Editing a minibinder against a Micrococcales helicase associated domain-containing protein

The target was a helicase associated domain-containing protein from Micrococcales.

Target sequence: MRNLKDILAFYETEGRLPTTSERTARQRALGAWLHRRRQDVVSGTLSATYREALSVIPGWEAPSTWRADNETRWHRRLDEVAEYLAAGHGWPRHKGFADEAERILGVWLHVQRISHRQGKLDAARKAKLNESLPGWREGWPRSGGRAARSDLA

Starting minibinder sequence: EKEKLKELLKELIKLVPDPGIKRVLEEMIESIDKGEDIDGQLILELIENALENYPDIDPDEFFDQVDGADFSNPEEFIEALIKIAKILEEALQ

All structures and changes in binding described here were predicted by computer, and none was measured experimentally.

The first mutant combined Asp60→Gly and Phe63→Asn and was predicted to bind far more weakly than its parent, the starting design. In the binder's fourth helix, Asp60 had formed a salt bridge with target Lys95, and Phe63 had nestled among target His94, Val107, His110, Val111 and Ile114. The mutant could not be placed reliably on the target. Losing the aromatic ring was a plausible cause, but glycine also removed a charge and may have loosened the helix.

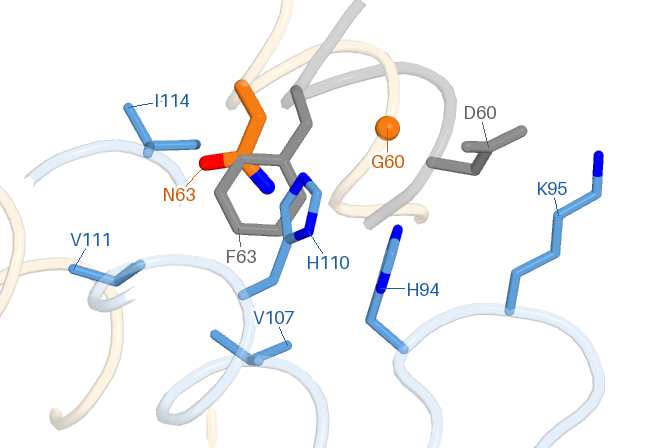
Phe63→Asn and Asp60→Gly overlaid on the parent's pose, with old side chains gray, new ones orange, and target residues, including Lys95, Val107 and Ile114, blue. In every panel, a dashed line is a polar contact in that particular model; the text counts only contacts that most of the models share.

Glu48→Val with Pro55→Arg was also expected to hurt badly. Glu48, in the third helix, had paired with target Arg73 and touched target Val111. Valine lay against target Trp108 and Val111 but could not form the salt bridge. In the following loop, Arg55 paired with target Glu100, which proline had merely touched, yet came close to the like-charged target Arg103. Either the lost pairing or this repulsion could have been responsible.

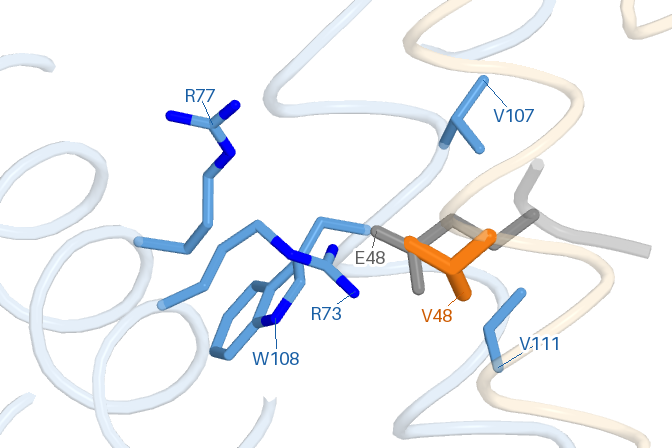
Glu48→Val beside target Arg73, Trp108 and Val111.

On its own, Glu52→Gly was predicted to destabilize the complex severely. From the third helix, Glu52 had made salt bridges to target Arg73 and Arg77, and without it no dependable binding arrangement emerged. This basic patch probably needed an acidic partner, although glycine's poor fit in helices may have contributed.

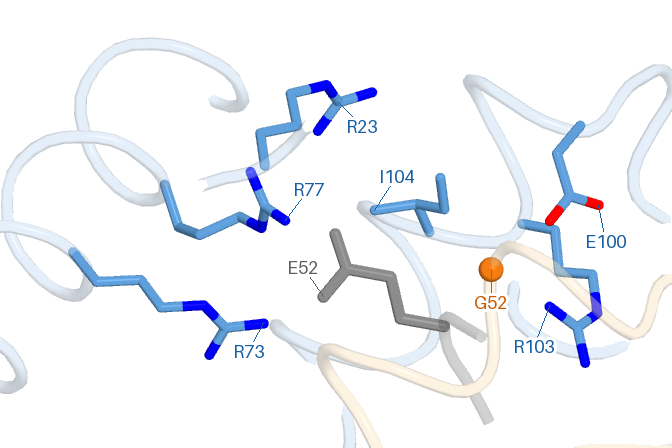
Glu52→Gly overlaid on the parent's pose near target Arg73 and Arg77.

Shortening a side chain in the second helix, Glu27→Asp, was predicted to weaken binding. Glu27 had rested against target Trp66, whereas aspartate only grazed that ring and target His35. Because the charge was unchanged, the result suggested that reach mattered here.

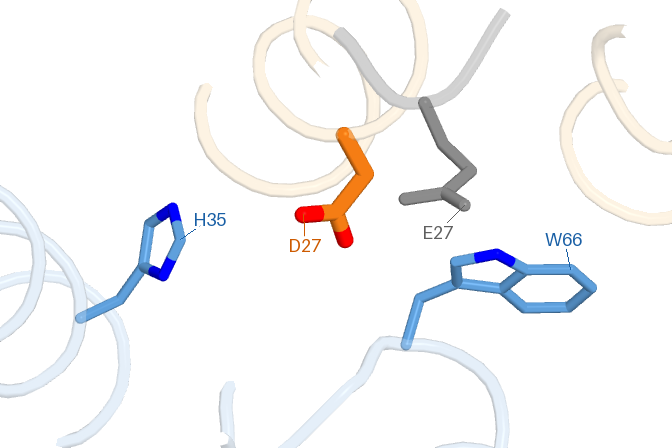
Glu27→Asp with target His35 and Trp66.

The loop edit Ala69→Glu was predicted to be damaging. The backbone of Ala69 had hydrogen bonded to target Gln118, but glutamate found no lasting partner. The binder shifted, and its Asp39 lost a salt bridge to target Arg67. The contacts did not reveal why glutamate prompted the move.

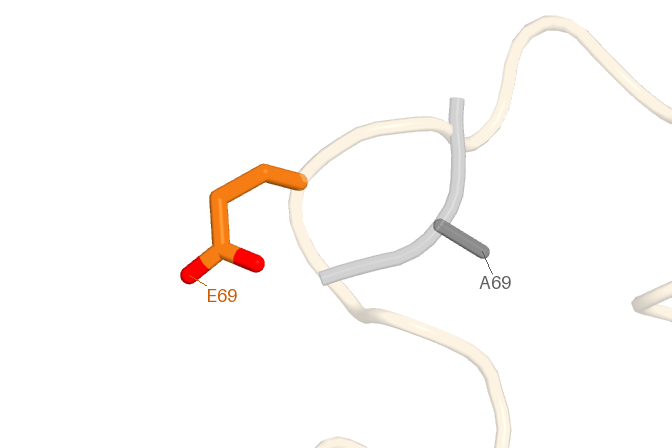
Ala69→Glu, with the parent overlaid on the new pose and no target residue near enough to show.

The mutant carrying Leu51→Val and Asp60→Glu was predicted to bind more tightly. Val51, in the third helix, kept leucine's backbone hydrogen bond to target Arg103 and its contact with target Val107, and now also leaned against Arg103. Glu60 still touched target Lys95 but exchanged that salt bridge for a hydrogen bond to target His94, perhaps through its longer reach. Elsewhere, binder Phe71 gained a backbone hydrogen bond to target Gln118, and binder Glu45 lost its pairing with target Arg73. Neither edit could be credited alone, and both were carried into the new parent.

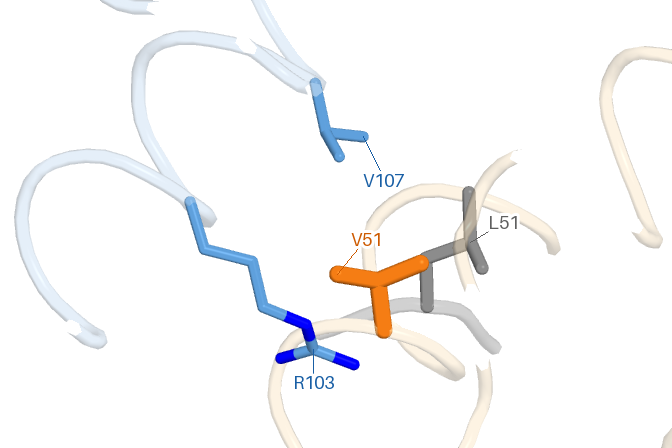
Leu51→Val next to target Arg103 and Val107.

Tyr54→Glu, in the loop after the third helix, was expected to hurt greatly. Both residues hydrogen bonded to target Arg103 through the backbone, yet the binder moved, and its second helix lost contacts with target Ala32 and Ser64. The preserved local bond left this unexplained, though the tyrosine ring may have supported the binder's own shape.

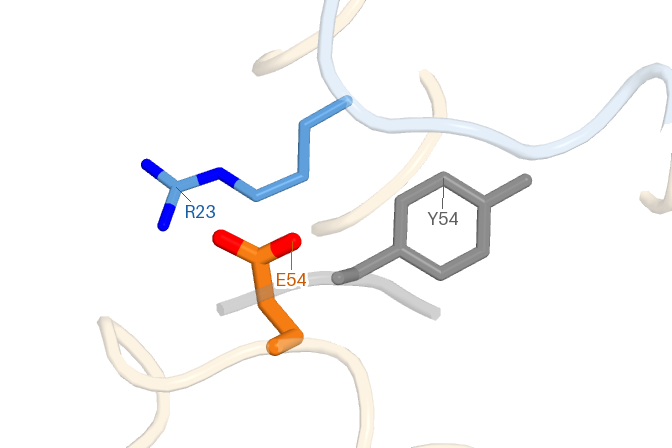
Tyr54→Glu near target Arg23, with the parent overlaid on the new pose.

Together, Arg23→Lys and Glu48→Arg were predicted to weaken binding sharply. Binder Arg23, in the second helix, had hydrogen bonded to the backbone of target Ser64 and Thr65, lain against target Trp66 and paired with target Asp69. Lysine kept the charge but lacked arginine's flat, branched set of hydrogen bond donors. At position 48, a positive charge replaced the acidic partner of target Arg73. The model found no trustworthy placement, and either edit could have accounted for that.

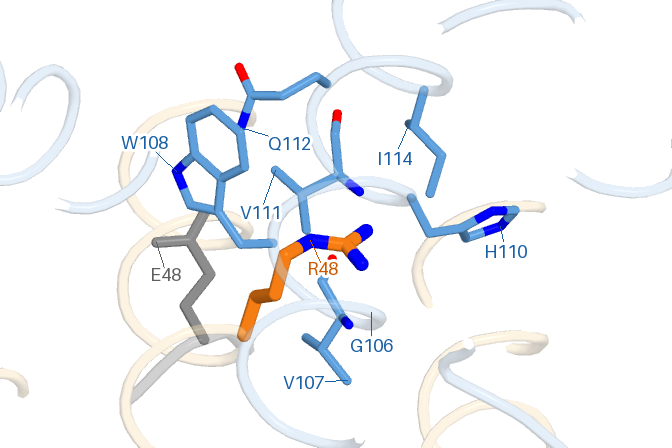
Glu48→Arg overlaid on the parent's pose near target Val107, Trp108 and Val111.

Ala69→Lys with Ser72→Asn was predicted to be tolerated, with no clear gain, so the parent stayed. Lys69 kept the backbone hydrogen bond to target Gln118. Further along the loop, Asn72 hydrogen bonded to target Lys120, where serine had lacked a consistent partner in this parent, while binder Phe71 lost its bond to Gln118. Since a long lysine fitted at position 69, bulk alone seemed unlikely to explain the earlier glutamate result.

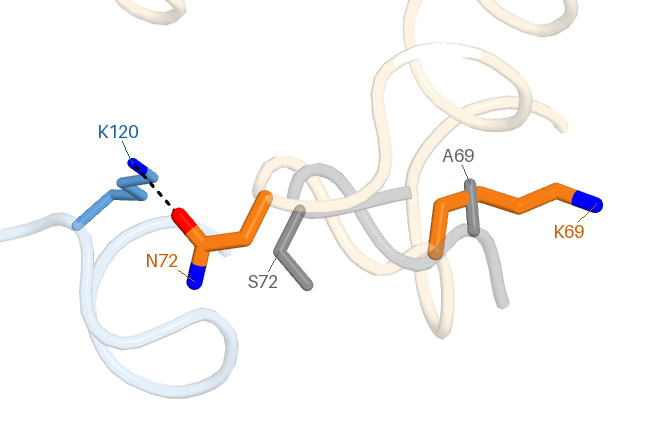
Ala69→Lys and Ser72→Asn with target Lys120.

Gly20→Gln, near the start of the second helix, was predicted to strengthen binding. Glycine had made a backbone-to-backbone hydrogen bond with target Thr20. Glutamine instead lay against Thr20 and hydrogen bonded to target Ser21. Its amide probably suited these small polar residues, and it may also have steadied the helix. Although binder Asp18 lost a salt bridge to target Arg28, this mutant became the parent.

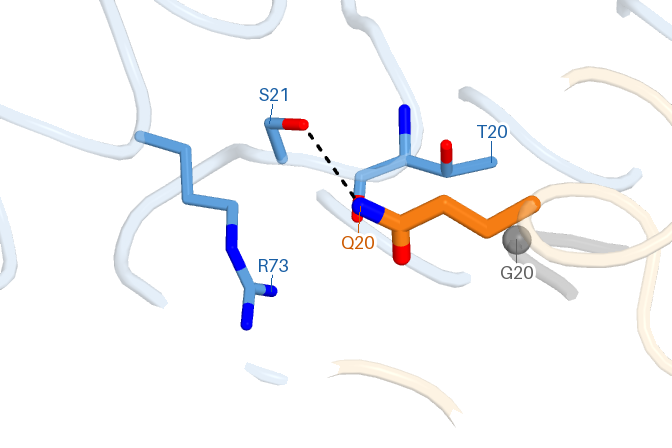
Gly20→Gln beside target Thr20 and Ser21.

Predicted binding hardly changed with Glu45→Asn, and the edit was not kept. In the third helix, Glu45 had hydrogen bonded to target Asn70, while asparagine touched and hydrogen bonded to target Trp66. One polar contact seemed to substitute for another, with no need for a charge in this parent.

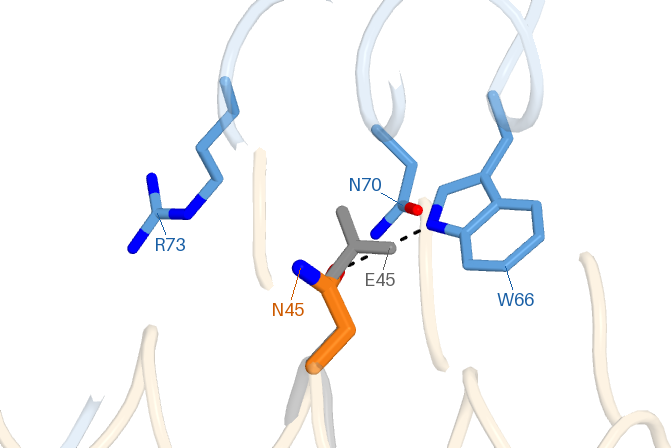
Glu45→Asn among target Trp66, Asn70 and Arg73.

Asp56→Ser was likewise predicted to be tolerated and was set aside. Neither side chain engaged the target consistently from this loop position, which probably explained the indifference. Nearby, binder Pro59 lost contact with target Phe97 at no evident cost.

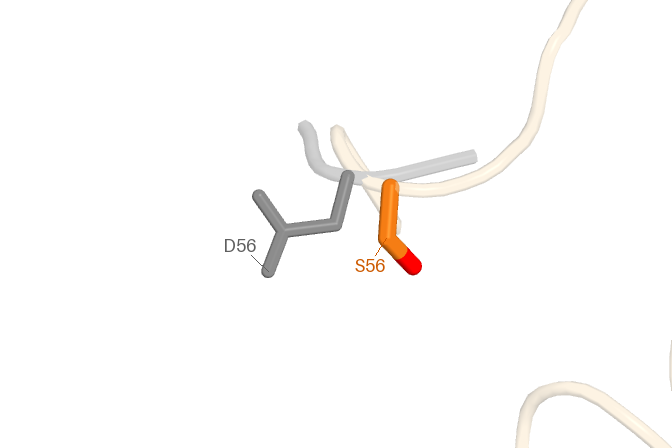
Asp56→Ser, with no target residue close enough to appear.

The third-helix edit Gln41→Asp was expected neither to help nor to hurt. Glutamine had touched target Trp66 and hydrogen bonded to target Ser115. Aspartate stayed against Trp66 and replaced the hydrogen bond with a salt bridge to target Arg67. The exchange appeared to be even, and the parent was retained.

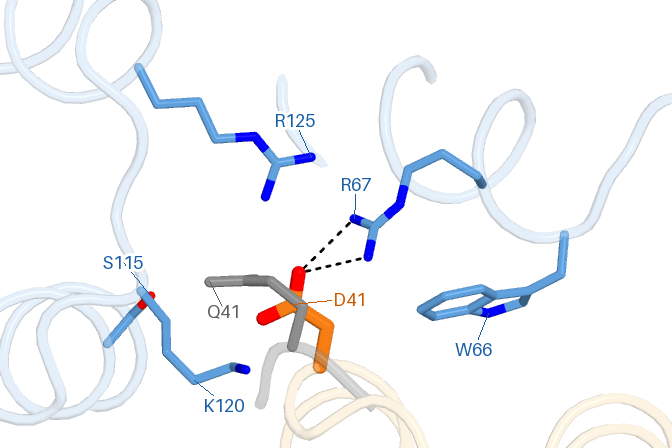
Gln41→Asp with target Trp66, Arg67 and Ser115.

Asp70→Ile was predicted to destabilize the complex. Asp70 had only brushed target Gln118, and isoleucine made no persistent contact. However, the flanking binder residues Ala69 and Phe71 both lost their backbone hydrogen bonds to Gln118. Aspartate often supports turns, so a branched hydrophobic replacement may have reshaped the loop that presented those bonds.

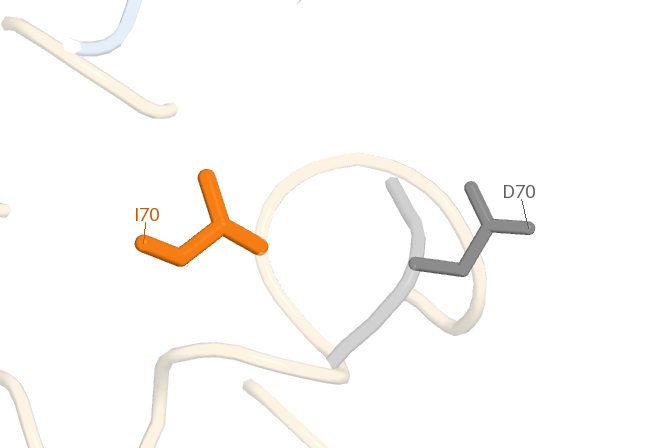
Asp70→Ile, with the parent overlaid on the new pose and no target residue within view.

With Glu27→Gly, the binder was predicted to bind more weakly. In this parent, Glu27 both touched and hydrogen bonded to target Trp66. Glycine did neither, and binder Gln41 also lost contact with the ring. Like the aspartate mutant, this suggested that position 27 needed enough length to reach the tryptophan.

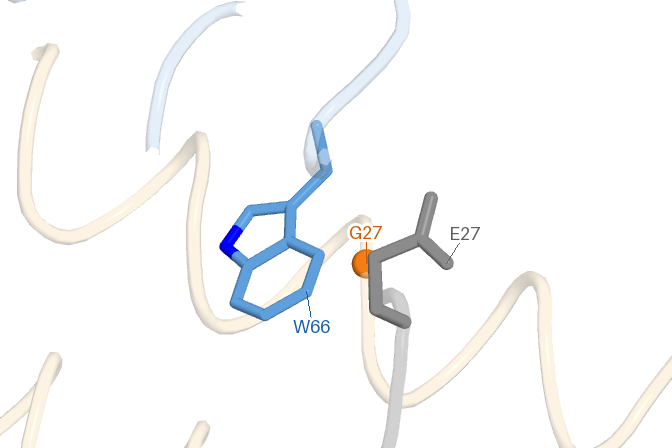
Glu27→Gly beside target Trp66.

Glu48→Asp was predicted to leave binding about the same and was not carried forward. Aspartate preserved the salt bridge to target Arg73, added a backbone hydrogen bond to it, and touched target Trp108 instead of Val111. Charge therefore seemed to matter more than length here. That reading fitted the valine and arginine mutants, although each of those had carried another edit.

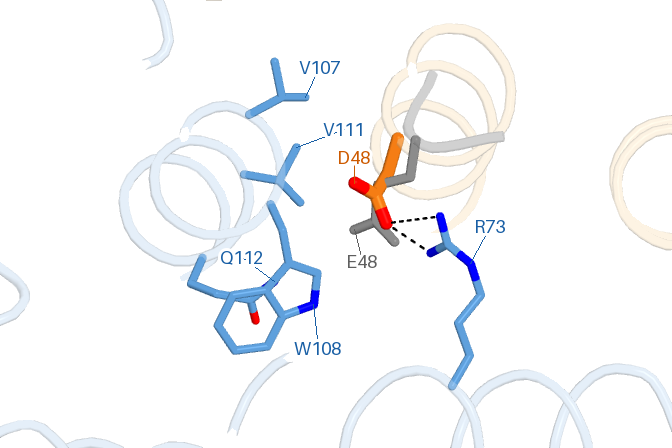
Glu48→Asp with target Arg73, Trp108 and Val111.

Gln41→Asp returned alongside Gly68→Glu, and the pair was predicted to be tolerated without displacing the parent. Asp41 again gave up the hydrogen bond to target Ser115 and paired with target Arg67. Loop position 68 had no regular partner as either glycine or glutamate, so the added charge apparently had little to act on.

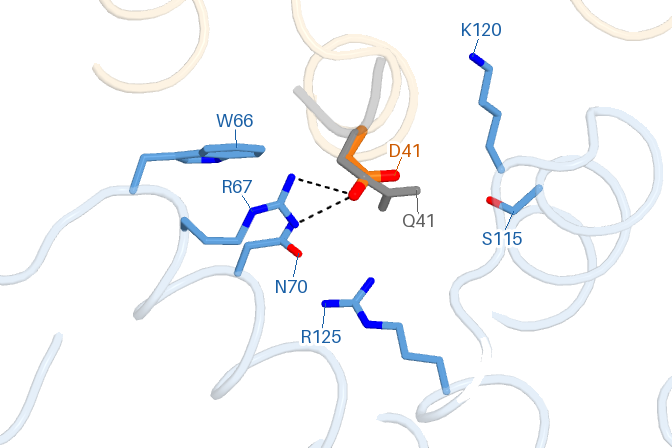
Gln41→Asp near target Trp66, Arg67 and Ser115.

Pro19→Leu made no clear difference to predicted binding and was not adopted. At the start of the second helix, proline had sat against target Ala32 and His35, whereas leucine only skimmed His35. That contact seemed dispensable, though a new hydrogen bond from binder Asn49 to target Arg73 may have compensated.

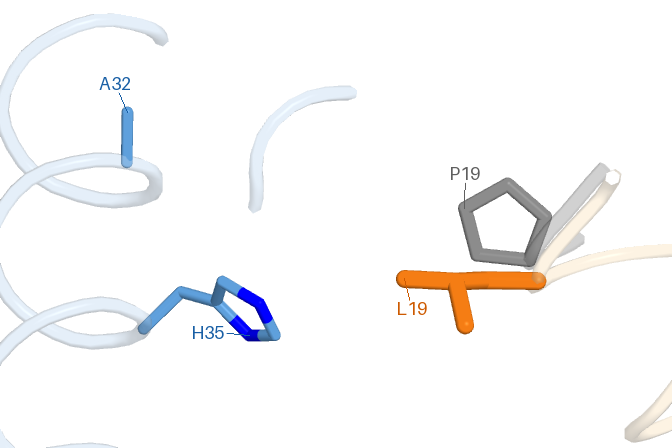
Pro19→Leu next to target Ala32 and His35.

The best design overall carried Gly20→Gln, Leu51→Val and Asp60→Glu. It was predicted to bind more tightly than the starting design, and its interface was modelled with confidence.

Final minibinder sequence: EKEKLKELLKELIKLVPDPQIKRVLEEMIESIDKGEDIDGQLILELIENAVENYPDIDPEEFFDQVDGADFSNPEEFIEALIKIAKILEEALQ

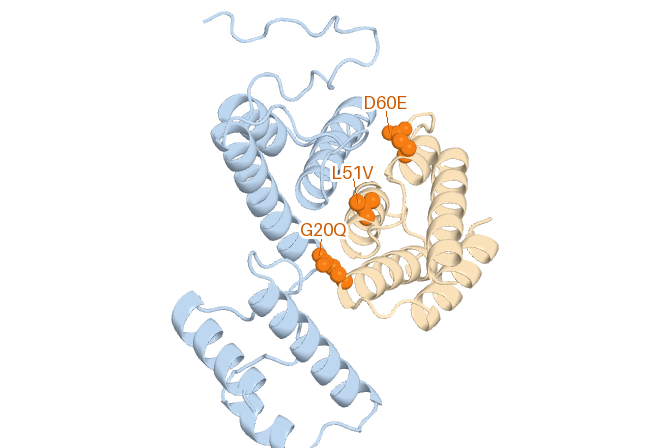
The whole final complex, with the target pale blue, the binder pale orange and side chains that differ from the start as orange spheres.

For this target, the predictions favored acidic side chains facing its Arg73 and Arg77: glutamate at binder position 52, and glutamate or aspartate at 48. Around target Trp66 they favored the reach of binder Glu27, and beside target Thr20 and Ser21 they favored glutamine at binder position 20. Binder Val51 against target Arg103 and Val107, and binder Glu60 against target His94 and Lys95, were favored as a pair. Binder Phe63 in the largely nonpolar patch around target Val111, and binder Arg23 beside target Asp69, also looked worth keeping, though neither was changed alone.

The predictions also favored preserving the loops that offered backbone hydrogen bonds to target Arg103 and Gln118, including binder Tyr54 and Asp70. They argued against glycine at binder position 27 or 52, aspartate at 27, glutamate at 54 or 69, isoleucine at 70 and, less directly, removing the negative charge at 48. Binder positions 19, 41, 45, 56, 68 and 72 accepted the replacements tried, but a new hydrogen bond or salt bridge did not by itself ensure tighter predicted binding.